The target is the FeS cluster biogenesis domain-containing protein.

Target sequence: MIADNIIIMMCITDEATGIIQEMQKEMTPDLYLTLFSGGVGCGAPVIKLEMKPALEDDIIENISGFEIRIRPAIMKFLPDAEILVEDTFWGKKLKVKTVYGCR

Starting nanobody sequence: DVQLVESGGGLVQPGGSLRLSCAASESDINFYAIAWYRQGPGEQRELVAVIGFLDGIKYADSVKGRFTISRDNAKNMVYLLMSNLRPEDTAVYYCNREGQDPWGQGTQVTVSS

All structures and effects on binding described here were computed, not measured.

## Mutant 1: Gly99→Tyr

Gly99→Tyr in the binder was expected to lower affinity for the target. This CDR3 glycine had only grazed target Trp90. The tyrosine packed against it, and binder Glu98 gained packing with target Lys93, so the contacts did not explain the decline. The starting design was kept.

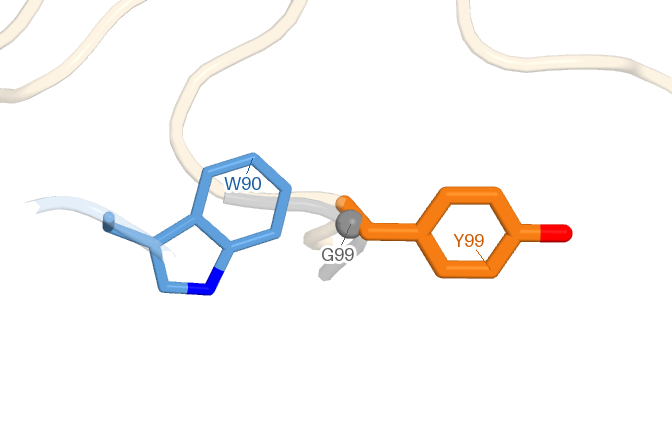
Gly99→Tyr beside target Trp90, with the old residue in gray, the new side chain in orange and the target in blue. The close-ups each come from a single predicted structure, whose polar contacts are dashed; the text counts only contacts that most of the models share.

## Mutant 2: Ala35→Tyr

For Ala35→Tyr, the short version was that binding was predicted to be far worse. Ala35, in CDR1, had lain just within reach of target Trp90, and with tyrosine there the binder could not be placed reliably. The site probably had no room for a large ring, and alanine stayed.

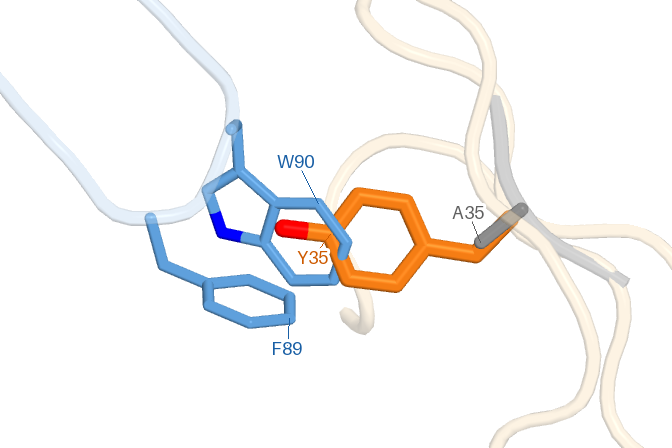
Ala35→Tyr laid onto the earlier design's pose, with target Phe89 and Trp90.

## Mutant 3: Glu98→Tyr

Carrying Glu98→Tyr, the binder was predicted to bind far worse than the best design so far. Glu98, in CDR3, had done two jobs, lying against target Trp90 and forming a salt bridge with target Lys93. The mutant had no dependable binding geometry, plausibly because a neutral ring could not replace the charge pair. It was set aside.

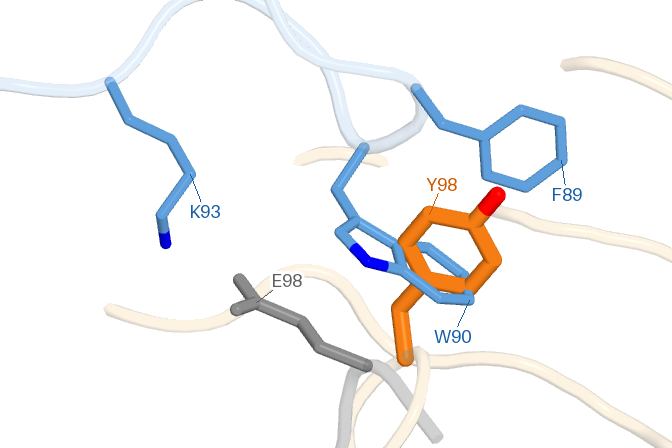
Glu98→Tyr superposed on the earlier design's pose, with target Phe89, Trp90 and Lys93.

## Mutant 4: Phe31→Trp + Phe53→Tyr

The Phe31→Trp + Phe53→Tyr mutant was compared with the best design so far, and its predicted binding was worse. In CDR1, Phe31 had nestled among target Met23, Glu26, Thr28 and Met51, and tryptophan kept all but Thr28. In CDR2, Phe53 had rested on target Met23, whereas tyrosine merely brushed target Lys92, Lys93 and Leu94. Binder Val50 also lost its packing with target Phe89.

Larger, more polar rings seemed a poorer match for this methionine-rich surface, though either change could have been responsible. Neither was kept.

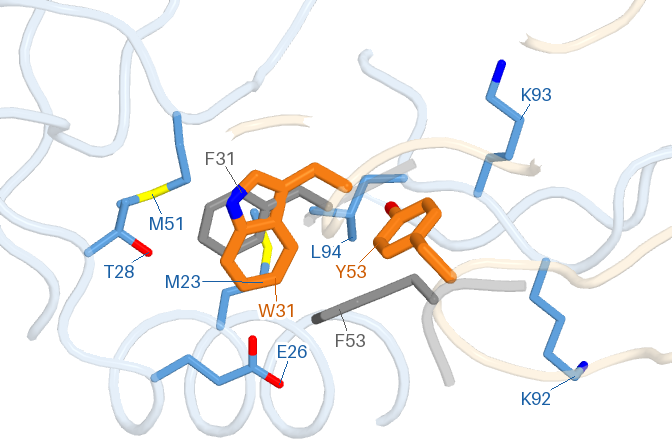
Phe31→Trp + Phe53→Tyr, with target Met23, Glu26, Thr28, Met51, Lys92, Lys93 and Leu94.

## Mutant 5: Val50→Pro + Glu98→Lys

Next came Val50→Pro + Glu98→Lys, which greatly diminished modelled binding. Val50, in CDR2, had packed against target Phe89 and Trp90, and binder Glu98 had paired with target Lys93. No reliable complex emerged. Lysine would put like charges together, and proline could distort the binder's strand, but their effects could not be separated. Both were dropped.

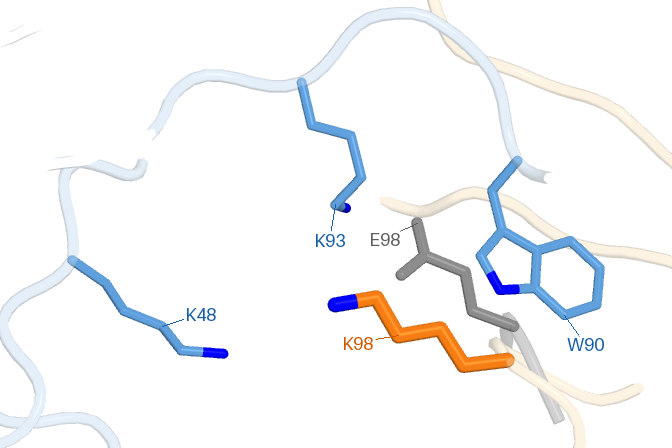
Glu98→Lys laid onto the earlier design's pose, with target Lys48, Trp90 and Lys93.

## Mutant 6: Glu98→Phe

With the starting design still the baseline, Glu98→Phe sharply lowered predicted affinity. Like tyrosine, phenylalanine could offer no salt bridge to target Lys93, and it left the binder's placement uncertain. Tyrosine's hydroxyl was therefore unlikely to have been the problem, leaving the lost charge, the added bulk or both. Glutamate stayed.

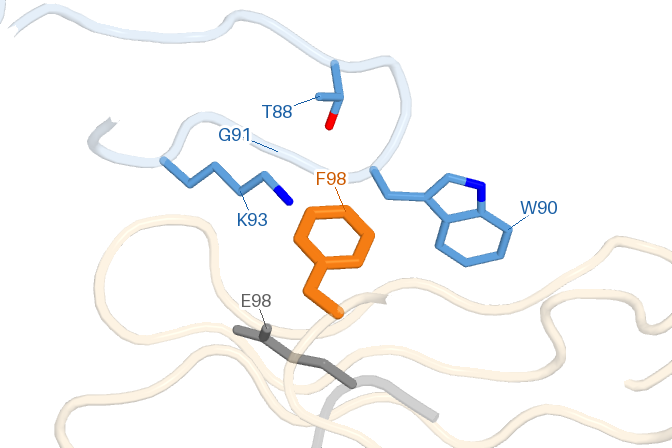
Glu98→Phe, with target Thr88, Trp90, Gly91 and Lys93.

## Mutant 7: Tyr32→His + Leu54→Thr

Tyr32→His + Leu54→Thr was expected to leave affinity about intact. In CDR1, histidine preserved the tyrosine's packing against target Glu50 but lost the hydrogen bond to it. In CDR2, threonine lay against target Ile19 and Glu22, as leucine had. The hydrogen bond thus appeared dispensable while the packing survived. With no clear gain, the pair was not adopted.

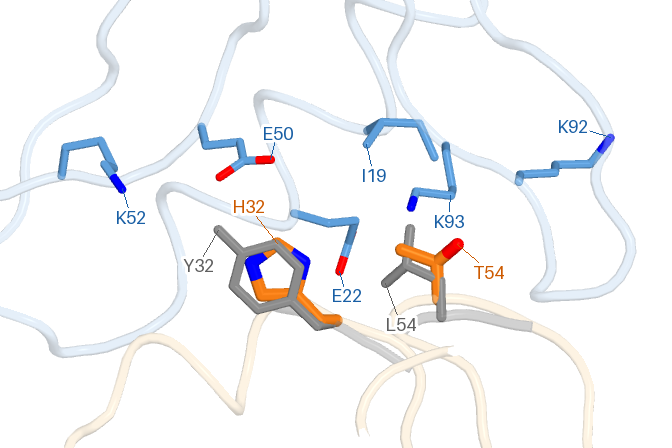
Tyr32→His + Leu54→Thr, with target residues including Ile19, Glu22 and Glu50.

## Mutant 8: Asp55→Gln + Gly99→Ile

In short, Asp55→Gln + Gly99→Ile meant far worse predicted binding. Asp55, in CDR2, had skimmed target Gly91 and Lys92, and binder Gly99 had skimmed target Trp90. The mutant could not be positioned with confidence and was discarded. Since tyrosine at 99 had also fared poorly, CDR3 may have needed glycine's small size or backbone freedom, although glutamine could have contributed.

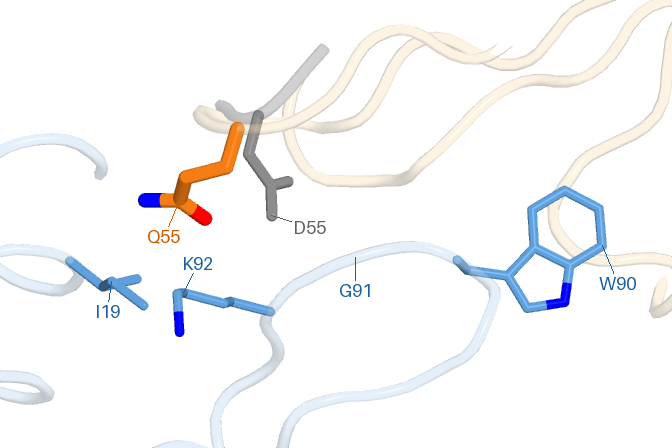
Asp55→Gln, with target Ile19, Trp90, Gly91 and Lys92.

## Mutant 9: Asp28→Ser + Asp55→Gly

With Asp28→Ser + Asp55→Gly, the binder was predicted to bind much like the best design so far. Serine in CDR1 kept the aspartate's glancing contact with target Leu31 and Met51, while glycine gave up the faint contact with target Gly91 and Lys92. Neither peripheral acid seemed essential, but the starting design remained the baseline.

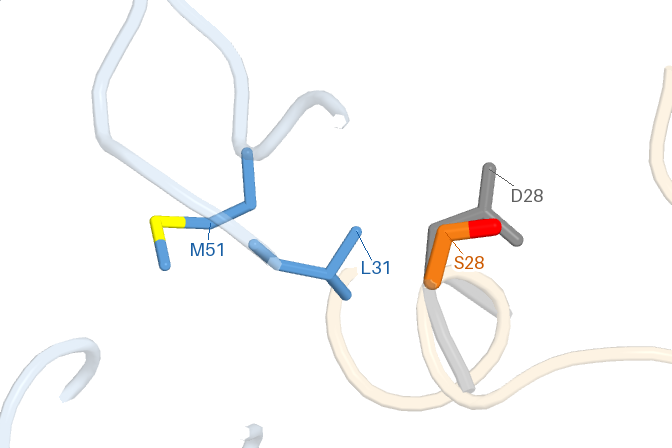
Asp28→Ser, with target Leu31 and Met51.

## Mutant 10: Asp28→Ser + Asp55→Arg

Set against the best design so far, Asp28→Ser + Asp55→Arg was computed to bind better. Binder Ser28 now grazed only target Leu31, no longer Met51, and binder Arg55 had no persistent partner, so direct contacts did not account for the gain. The previous mutant differed only in having glycine at 55, which pointed to arginine as the useful change, at least alongside Ser28. Both changes were carried forward.

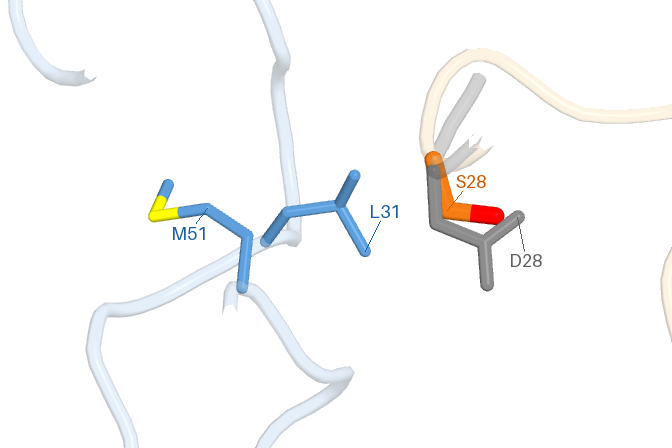
Asp28→Ser in this mutant, with target Leu31 and Met51.

## Mutant 11: Phe31→His

Here the change was Phe31→His, and predicted binding was greatly diminished. Histidine kept the phenylalanine's packing with target Met23 and Met51 but lost Glu26 and Thr28. It added a hydrogen bond to the backbone of target Met23, and binder Arg97 gained a salt bridge to target Glu50. Those polar gains apparently could not repay the loss of a well-seated hydrophobic ring, and Phe31 was retained.

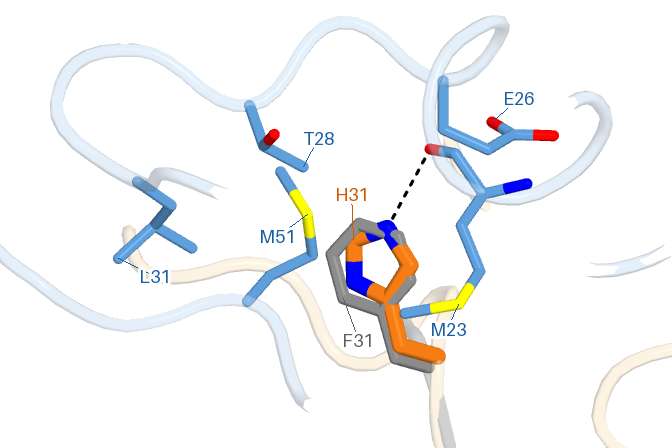
Phe31→His, with target Met23, Glu26, Thr28, Leu31 and Met51.

## Mutant 12: Gly52→Thr

Relative to the best design so far, Gly52→Thr raised predicted affinity. This CDR2 glycine had hardly reached target Trp90, whereas threonine packed against both Trp90 and Gly91. A compact, branched side chain probably filled spare space beside the target loop, where Gly91's lack of a side chain allowed a close approach. Thr52 joined Ser28 and Arg55 in the design.

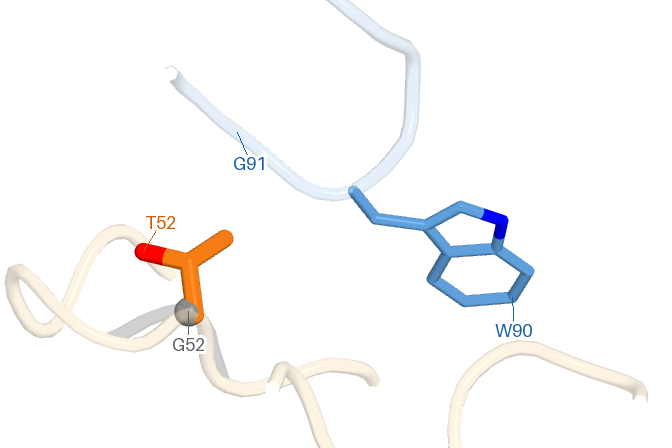
Gly52→Thr, with target Trp90 and Gly91.

## Mutant 13: Leu54→Asn

Leu54→Asn was expected to lower affinity. By this stage the CDR2 leucine packed only against target Glu22, and asparagine made no lasting contact. Binder Glu98 also lost a backbone hydrogen bond with target Trp90. Given that threonine had been tolerated in an earlier pair, the site may have favored some nonpolar surface, even one methyl group, over an amide. Leucine stayed.

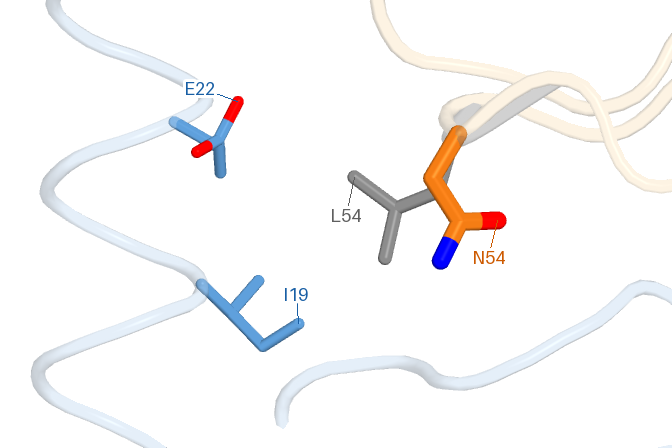
Leu54→Asn, with target Ile19 and Glu22.

## Mutant 14: Ile34→Met + Gln100→Lys

The prediction for Ile34→Met + Gln100→Lys, in brief, was better binding. Neither position, 34 in CDR1 or 100 in CDR3, held a stable contact with the target before or after. Elsewhere, binder Asn30 gained a hydrogen bond to target Glu26 and packing against Glu26 and Thr28, while binder Tyr32 lost its hydrogen bond to target Glu50.

This suggested an indirect effect, perhaps a small resettling of CDR1, which could not be assigned to either change alone. Both were carried forward.

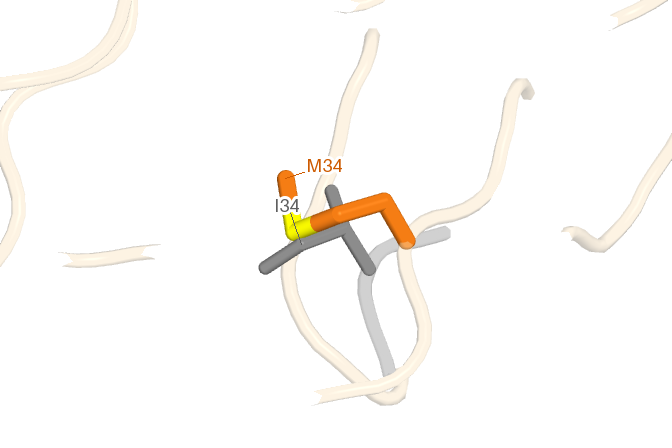
Ile34→Met, with no target residue close enough to be drawn.

## Mutant 15: Phe31→Ile + Leu54→Ser

Bearing Phe31→Ile + Leu54→Ser, the binder was predicted to bind far worse than the best design so far. Isoleucine held on to target Met23 and Met51 and reached Met27, but gave up Glu26 and Thr28. Serine lost the leucine's contact with target Glu22. Binder Phe53 gained packing with target Glu26, but binder Asn30 lost its hydrogen bond to that residue and its packing with target Thr28.

Both changes shrank a hydrophobic side chain, and either could have loosened the fit. Neither was kept.

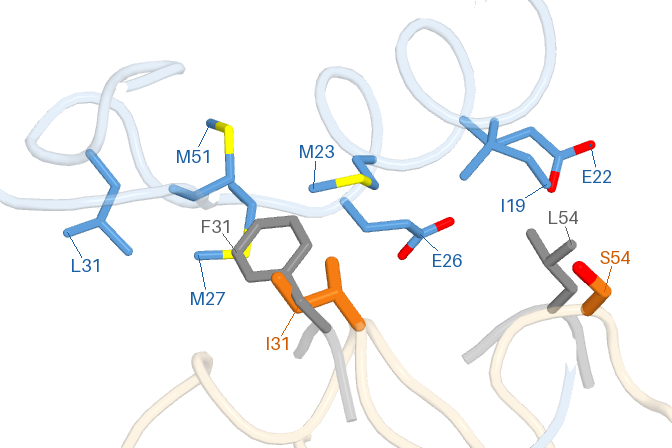
Phe31→Ile + Leu54→Ser, with target residues including Glu22, Met23, Glu26, Met27 and Met51.

## Mutant 16: Phe53→Asn

When Phe53→Asn was weighed against the best design so far, its computed binding was far worse. The CDR2 ring had covered target Glu22 and Met23, while asparagine only brushed target Lys92. The losses spread: binder Leu54 came off target Glu22, and binder Asn30 lost its hydrogen bond to target Glu26 and its packing with Thr28. Binder Tyr32 did regain its hydrogen bond to target Glu50. The ring probably helped seat both loops against the target helix, and it was retained.

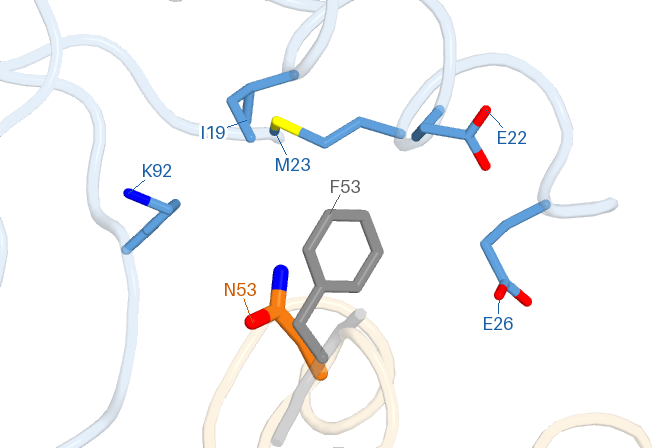
Phe53→Asn, with target Ile19, Glu22, Met23, Glu26 and Lys92.

## The final design

The best design overall was mutant 14, carrying Asp28→Ser + Ile34→Met + Gly52→Thr + Asp55→Arg + Gln100→Lys. It was predicted to bind far better than the start, and its interface was modelled with confidence.

Final sequence: DVQLVESGGGLVQPGGSLRLSCAASESSINFYAMAWYRQGPGEQRELVAVITFLRGIKYADSVKGRFTISRDNAKNMVYLLMSNLRPEDTAVYYCNREGKDPWGQGTQVTVSS

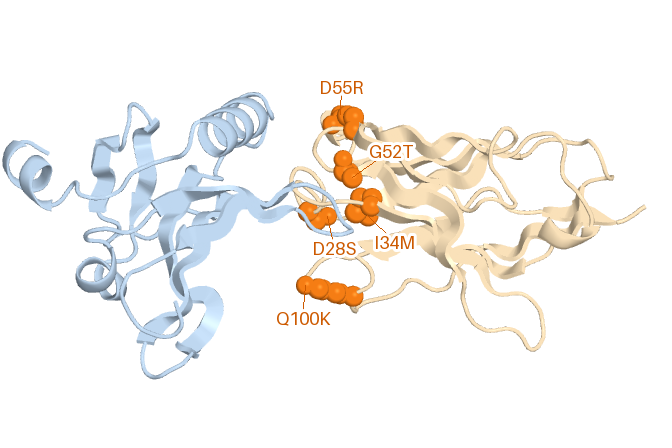
The final complex, with the target in pale blue, the binder in pale orange and the side chains that differ from the start as orange spheres.

## What this target wants from a binder

The predictions favored a binder that gripped two patches. Around target Met23, they preferred phenylalanine at binder positions 31 and 53, and a side chain with some nonpolar surface, such as leucine, at 54 against target Glu22. Binder Asn30 and framework Asn73 added hydrogen bonds to target Glu26.

Around target Trp90, they favored compact side chains, with binder Ala33, Val50 and Thr52 against the tryptophan and a small Ala35 nearby. Glutamate was the preferred residue at 98, where it engaged Trp90 and paired with target Lys93. Binder Leu47 packed against target Phe89, and binder Lys58 hydrogen-bonded to its backbone, though positions 30, 33, 47, 58 and 73 were never varied. Outside the direct contacts, the predictions favored Arg55 alongside Ser28, and Met34 together with Lys100.

They argued against aromatic residues at 35 or 98, bulk at 99, an amide at 54, and more polar replacements for either phenylalanine. New hydrogen bonds or salt bridges did not rescue predicted binding once that aromatic packing was disturbed.